# Reading a nanobody interface with TusA

Target, the bacterial sulfurtransferase TusA: MSVFDPAAPVYDLEVDASGLSCPLPILRAKKALAQIESGQVLRVITTDAKAERDFQAFAAQSGNALLAQVSQQGSVVHYLRRR

Starting nanobody (VHH): QVQLVESGGGSVQAGGSLRLSCAASGYTYSIGRAGWFRQAPGKEREGVAALDATDGITYYADSVKGRFTVSLDNAKNTVYLQMNSLKPEDTALYYCAALIRKKLPGAYRVVGEYWGQGTQVTVSA

Co-folded model of the target and the binder:
């Protein structure tokens, strides 16, 4: 976990998908995962109410590990470790 | 090369204020997460305050809540710690640390986690 926030994993790449609606956050995450190596962590910020479940389904279907989802007012931050 | 340079430490009487600064060098880099840590003689290093540059979430140790404020100036790549109502028990060597990122089209790639050399804060009764 990060020394800056015990509730937040370390990450290697960050993509801000706030303001985007389904399916755009998932499409942005797929593109970003191609830019990191296996075992590296992608951090994605979303504001779409459906994103939490969409990222759970995406992780289960794709084999990328969903390490954490951190909720705050109006947003959810997803941490994915690339397969 | 990325370097973190702390400044603003010094001596002050109890009840006083100090503002610490931590500047990150490098034109192509930005701060992703940053924080202040402190170590008093004979004690373990502890987290004092931290923030995330993207979502604005802050963290404070219970001992400093309401007295210390962490902030970030993105244009200057500088993290600040405003310390008010200082107490003798705040005396310590204060370090900044930052997760440094390189901006890419539509993304930020983490370069690494960097630490400053520390700046002394001494609060006399």
């Amino acid at each position: 976990m990060s020394v800056f926030d015990p509730a937040a994993p370390v990450y290697d790449l960050e993509v801000d998908a706030s303001g985007l609606s389904c399916p755009l956050p998932i499409l942005r995450a797929k593109k970003a995962l191609a830019q990191i190596e296996s075992g590296q962590v992608l951090r994605v910020i979303t504001t779409d109410a459906k994103a939490e479940r969409d990222f759970q389904a995406f992780a289960a279907q794709s084999g990328n590990a969903l390490l954490a989802q951190v909720s705050q007012q109006g947003s959810v931050v997803h941490y994915l470790r690339r397969r | 090369q990325v370097q973190l340079v702390e400044s603003g430490g010094g001596s002050v009487q109890a009840g006083g204020s100090l503002r610490l600064s931590c500047a990150a060098s490098g034109y192509t880099y930005s701060i992703g997460r940053a924080g202040w840590f402190r170590q008093a003689p004979g004690k373990e290093r502890e987290g004092v305050a931290a923030l995330d540059a993207t979502d604005g979430i802050t963290y404070y140790a219970d001992s400093v809540k309401g007295r210390f404020t962490v902030s970030l100036d993105n244009a200057k790549n500088t993290v600040y710690l405003q310390m008010n109502s200082l107490k003798p028990e705040d005396t310590a060597l204060y370090y900044c640390a930052a997760l440094i990122r390189k901006k890419l089209p539509g993304a930020y790639r983490v370069v690494g986690e960097y630490w400053g050399q520390g700046t002394q804060v001494t609060v006399s009764a």

The site spans the target's N-terminal loop, including F4 and Y11, the strand from L13 to D16, neighboring strands bearing R43, I45, Q72 and Y79, and Q35 in a helix. The nanobody meets it with all three CDR loops and framework residue F37. Numbering runs sequentially along each chain, without an antibody scheme.

Every structure and every shift in binding here is computed, not measured. Each trial makes one change to the nanobody and compares it with the baseline, the best design so far.

## Trial 1. What does I100→M do in CDR3?

Result: Predicted affinity is lower, so I100 stays. Neither side chain touches the target consistently. Elsewhere, binder R33 loses a hydrogen bond to target S2, and binder R101 loses packing against target Y11. The effect may be indirect, through loop shape.

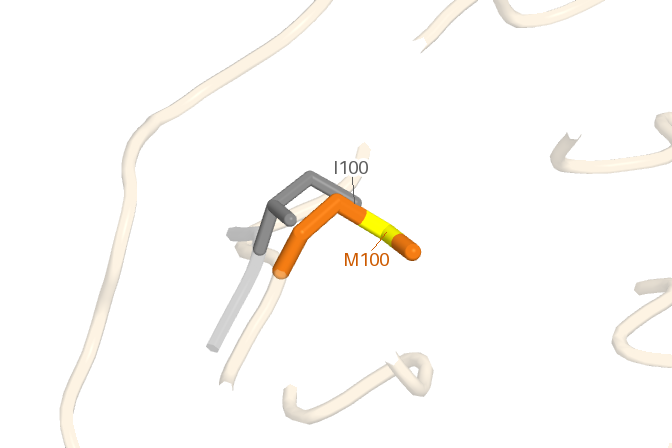
I100→M, with no target residue near enough to draw; close-ups show the old side chain in gray, the new in orange and target residues in blue. The close-ups each come from a single predicted structure, whose polar contacts are dashed; the description keeps to bonds found in a majority of the models.

## Trial 2. How does R33→V fare in CDR1?

Result: The calculation strongly disfavors it. Arginine hydrogen-bonds to target S2, Y79 and the P9 backbone while lying against F4 and Y11. Valine yields no reliable model of the complex, plausibly because it lacks both the reach and the polar tip.

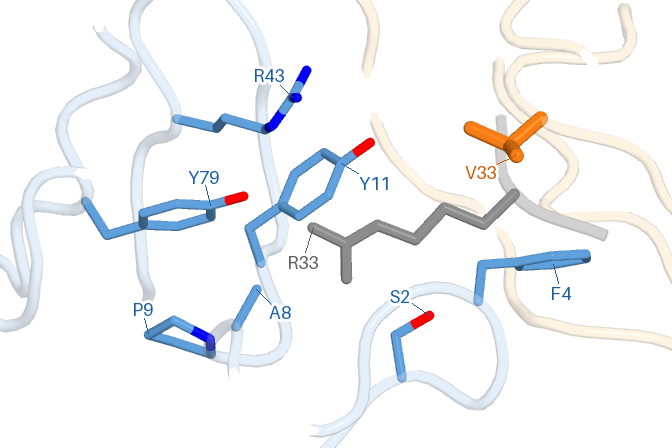
R33→V beside target S2, F4, P9, Y11 and Y79.

## Trial 3. What happens with R33→H?

Result: Predicted affinity is much lower. Histidine keeps only the contact with target F4, and binder D55 loses its salt bridge to target R43. A short polar ring apparently cannot span arginine's partners.

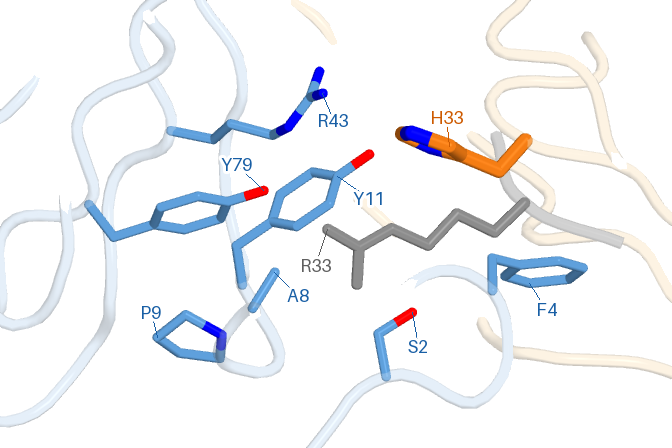
R33→H beside target F4, P9, Y11, R43 and Y79.

## Trial 4. What follows from R109→Y in CDR3?

Result: This change is predicted to diminish binding sharply. Arginine rests against target L13 and hydrogen-bonds to the Q35 backbone. With tyrosine, the nanobody's placement is uncertain; a rigid ring may be unable to do both jobs.

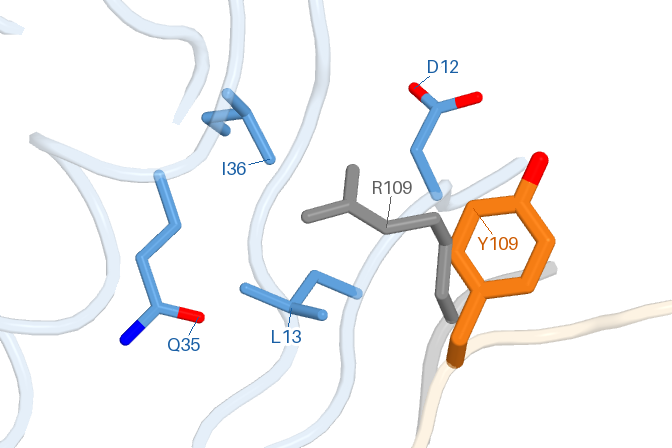
R109→Y near target L13 and Q35.

## Trial 5. How does Y108→W compare in CDR3?

Result: It is disfavored by the calculation. Both residues form a backbone-to-backbone hydrogen bond with target E14, so the larger ring adds no contact. Binder R101 and E113 lose packing against target Y11 and F4, respectively, perhaps because the loop adjusts.

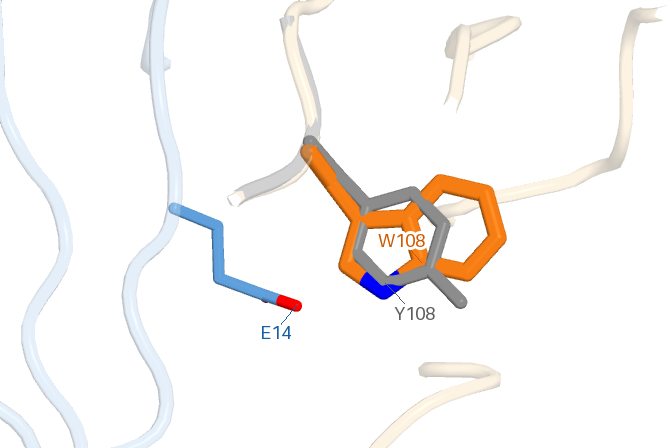
Y108→W next to target E14.

## Trial 6. What does G32→M do in CDR1?

Result: Predicted affinity is far lower. Glycine only grazes target Y11, and methionine gives no dependable binding arrangement. The loop may need glycine's small size or backbone freedom.

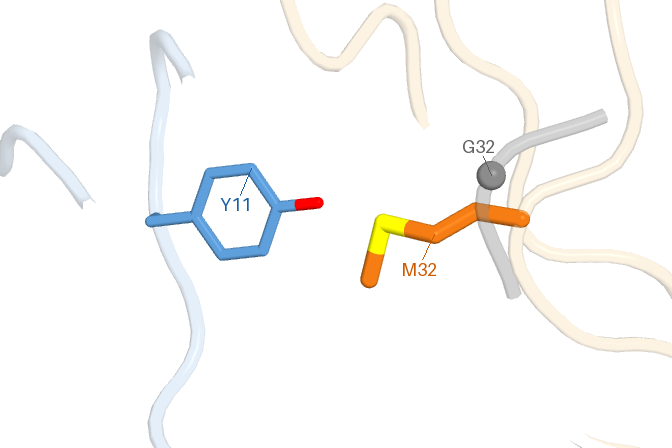
G32→M next to target Y11.

## Trial 7. What is the effect of R33→Y?

Result: The change is heavily disfavored by the calculation. Tyrosine offers bulk and a hydroxyl, yet the complex cannot be modelled with confidence. Arginine's flexible chain and multiple hydrogen-bond donors seem better matched to target S2, P9 and Y79.

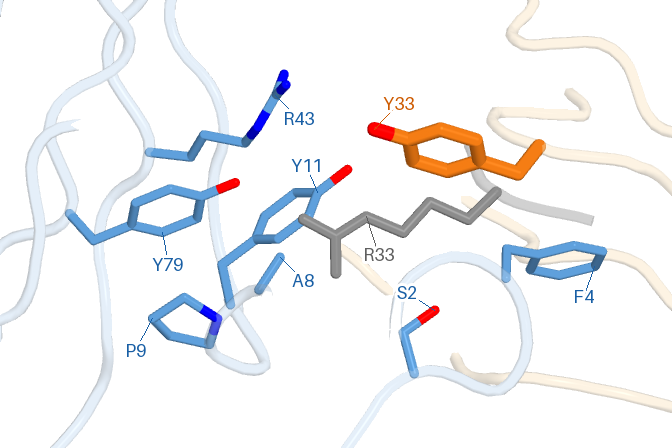
R33→Y among target S2, F4, P9, Y11 and Y79.

## Trial 8. How does Y108→E fare?

Result: Predicted affinity is higher, and E108 enters the baseline. The backbone hydrogen bond with target E14 persists and no new contact appears, so the contacts do not explain the gain.

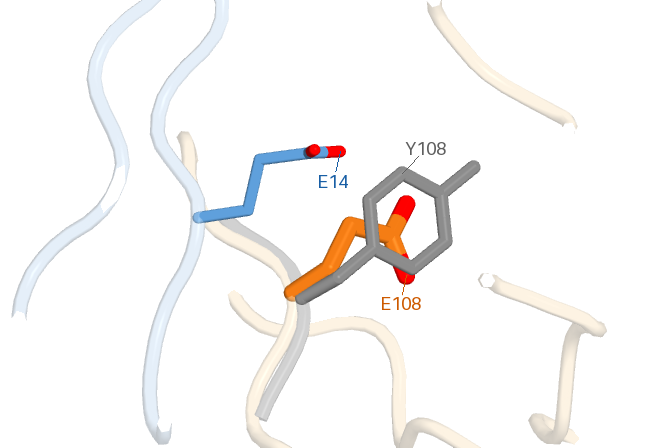
Y108→E next to target E14.

## Trial 9. What happens with R109→S?

Result: Predicted affinity is much lower, and the docking becomes uncertain. Serine is probably too short to cover target L13 and reach the Q35 backbone. Together with the tyrosine trial, this suggests a need for both length and flexibility.

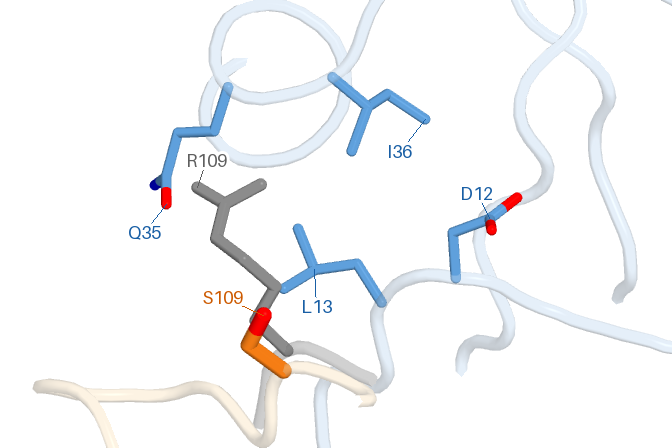
R109→S near target L13 and Q35.

## Trial 10. What does E113→R do in CDR3?

Result: The charge reversal is predicted to diminish binding greatly. In the baseline, glutamate touches target V3. Arginine instead forms a salt bridge with target D5 and contacts P6, and the nanobody shifts. Binder R33 picks up other partners but loses target F4, Y11 and the P9 backbone. The new salt bridge seems to come at the cost of a better arrangement.

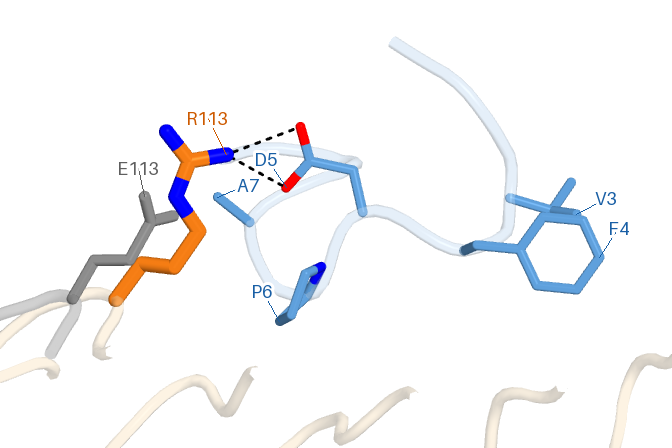
E113→R beside target V3, D5 and P6.

## Trial 11. How does R33→K compare?

Result: The calculation strongly disfavors it. Lysine keeps the positive charge and the contact with target F4, but loses Y11 and the hydrogen bonds to Y79 and the P9 backbone. Charge alone is evidently insufficient; arginine's flat guanidinium group probably matters.

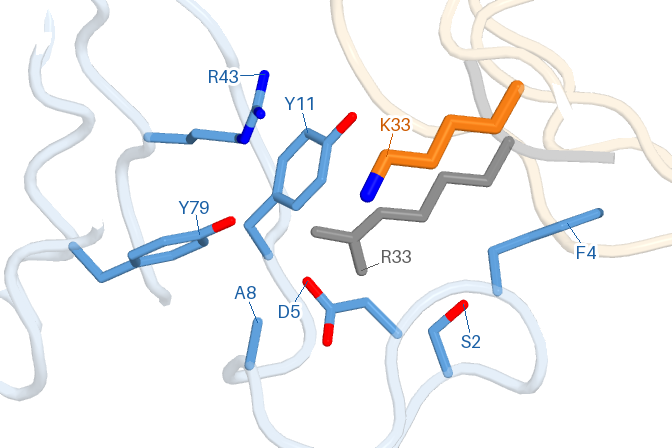
R33→K among target F4, Y11, R43 and Y79.

## Trial 12. What follows from D52→E in CDR2?

Result: It is predicted to boost binding, so E52 joins E108 in the baseline. Glutamate keeps the salt bridge with target R43 and now also packs against it, though it lies near the like-charged target E14. Binder R33 gains a hydrogen bond to the target A8 backbone, binder T54 reaches target D16, and binder D55 trades target Q72 for I45. The extra methylene may let CDR2 settle more closely.

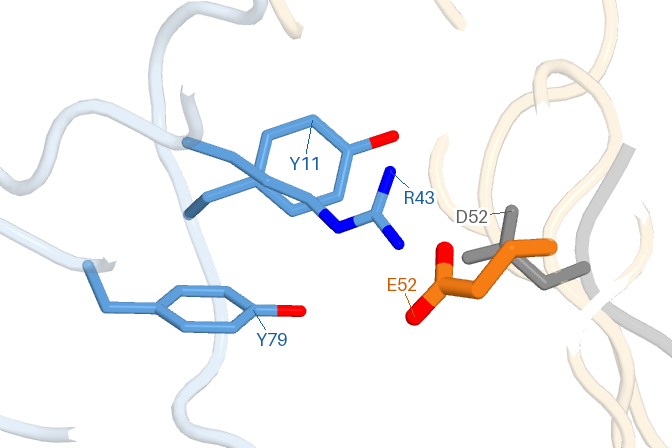
D52→E near target Y11, R43 and Y79.

## Trial 13. What does K103→R do in CDR3?

Result: Predicted affinity is about the same, and K103 is retained. Neither residue makes a lasting contact with the target, which fits a neutral exchange of positive side chains.

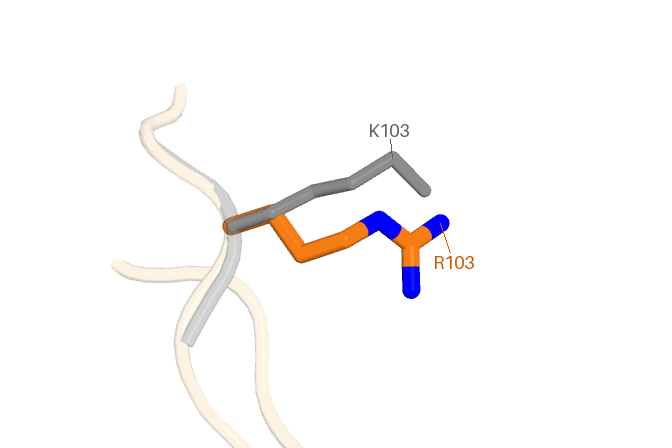
K103→R, with no target residue near enough to draw.

## Trial 14. How does V110→W fare in CDR3?

Result: A large drop in binding is predicted. Valine nestles against target Y11 and D12, and its backbone hydrogen-bonds to that of D12. Tryptophan leaves no trustworthy model, possibly because its bulk pushes the backbones apart.

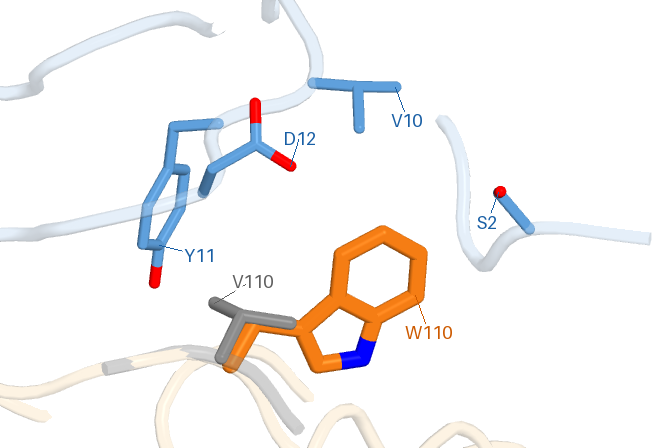
V110→W beside target Y11 and D12.

## Trial 15. What happens with T54→L in CDR2?

Result: Predicted affinity is far lower. Leucine still touches target E14, D16 and I45, but cannot make threonine's hydrogen bond to E14. Binder R101 also loses its hydrogen bond to target Y11. A hydroxyl probably suits this partly acidic patch better than a purely hydrocarbon side chain.

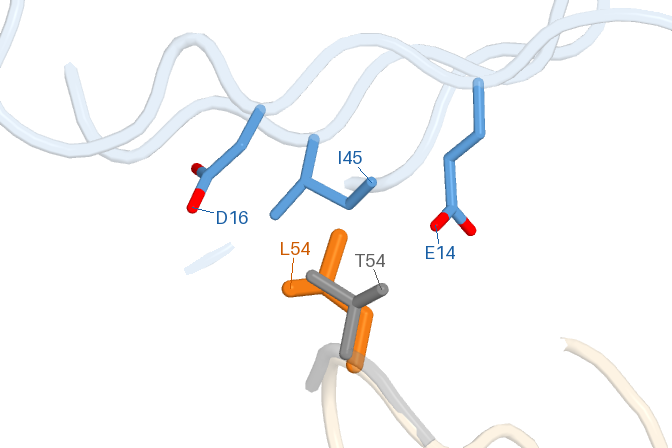
T54→L against target E14, D16 and I45.

## Trial 16. What is the effect of E108→K?

Result: The calculation has no clear preference, so E108 stays. The backbone bond with target E14 survives, and binder Y59 gains a contact with target D5. Since opposite charges perform alike, the earlier gain may reflect replacing an aromatic ring with a flexible polar chain.

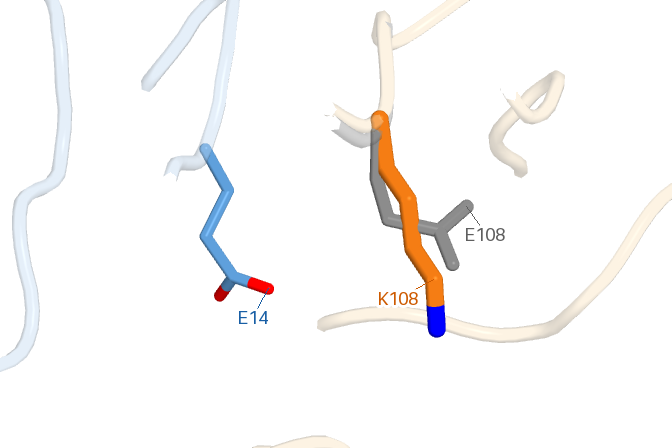
E108→K next to target E14.

## Trial 17. How does I57→N compare in CDR2?

Result: Predicted binding is essentially unchanged, and I57 remains. Both residues touch target Q72. Binder T58 gains a backbone hydrogen bond to Q72, while binder D55 comes near the like-charged target E14; these effects may offset each other.

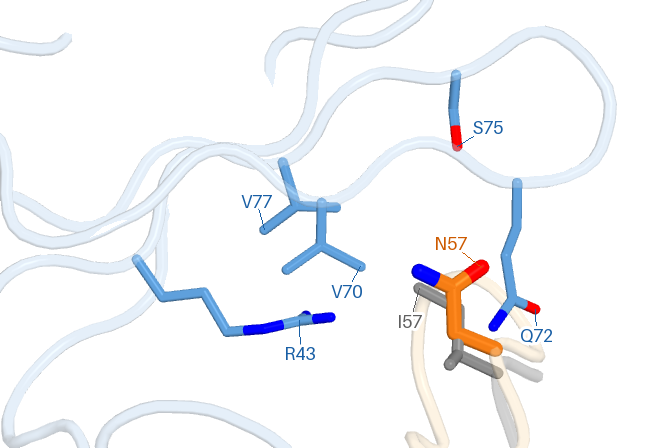
I57→N near target V70, Q72 and V77.

## Trial 18. What does E52→Y do?

Result: It is strongly disfavored by the calculation, leaving E52 in place. Tyrosine hydrogen-bonds to target Y79 and the A8 and P9 backbones, and lies against A8, Y11 and R43. However, the salt bridge with R43 disappears, and binder R33 loses its hydrogen bond to Y79. The new contacts apparently cannot repay those losses.

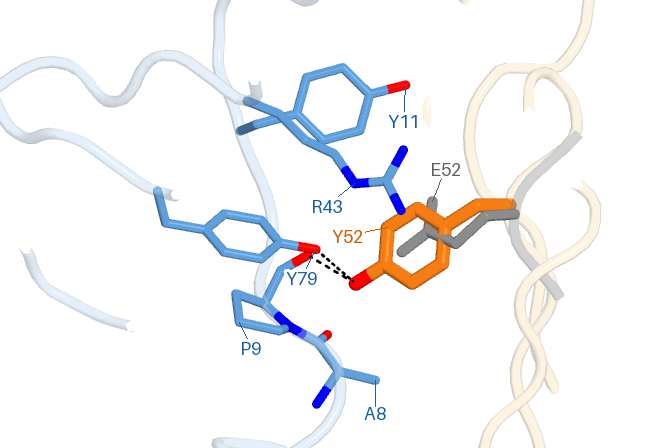
E52→Y among target A8, P9, Y11, R43 and Y79.

## The final design

The best design overall carries Y108→E and D52→E. Its predicted affinity is much higher than that of the start, and its interface is modelled with confidence.

Final sequence: QVQLVESGGGSVQAGGSLRLSCAASGYTYSIGRAGWFRQAPGKEREGVAALEATDGITYYADSVKGRFTVSLDNAKNTVYLQMNSLKPEDTALYYCAALIRKKLPGAERVVGEYWGQGTQVTVSA

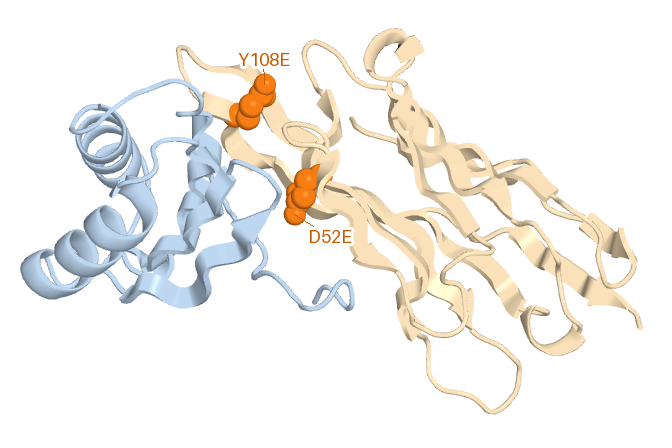
The final complex, with TusA pale blue, the nanobody pale orange, and the side chains from D52→E and Y108→E as orange spheres.

## What TusA wants from a binder

The predictions favor arginine at binder position 33, lying against target F4 and Y11 and hydrogen-bonding to Y79 and the loop backbone. In CDR2, they favor an acid at 52 to pair with target R43, glutamate over aspartate, and threonine's hydroxyl at 54 for target E14. Binder F37, A50, D55, L99 and R101 also contact the target in the model, but are untested.

In CDR3, binder positions 108 and 110 pair backbone to backbone with target E14 and D12. The calculation prefers a flexible polar side chain at 108, compact valine at 110, and arginine at 109 to link target L13 and Q35. Binder positions 57 and 103 tolerate the alternatives tried.

The predictions argue against added bulk at binder positions 32 and 110, aromatic rings at 52 and 108, leucine at 54, methionine at 100 and arginine at 113. New contacts appear to be a poor trade when they displace those of binder R33.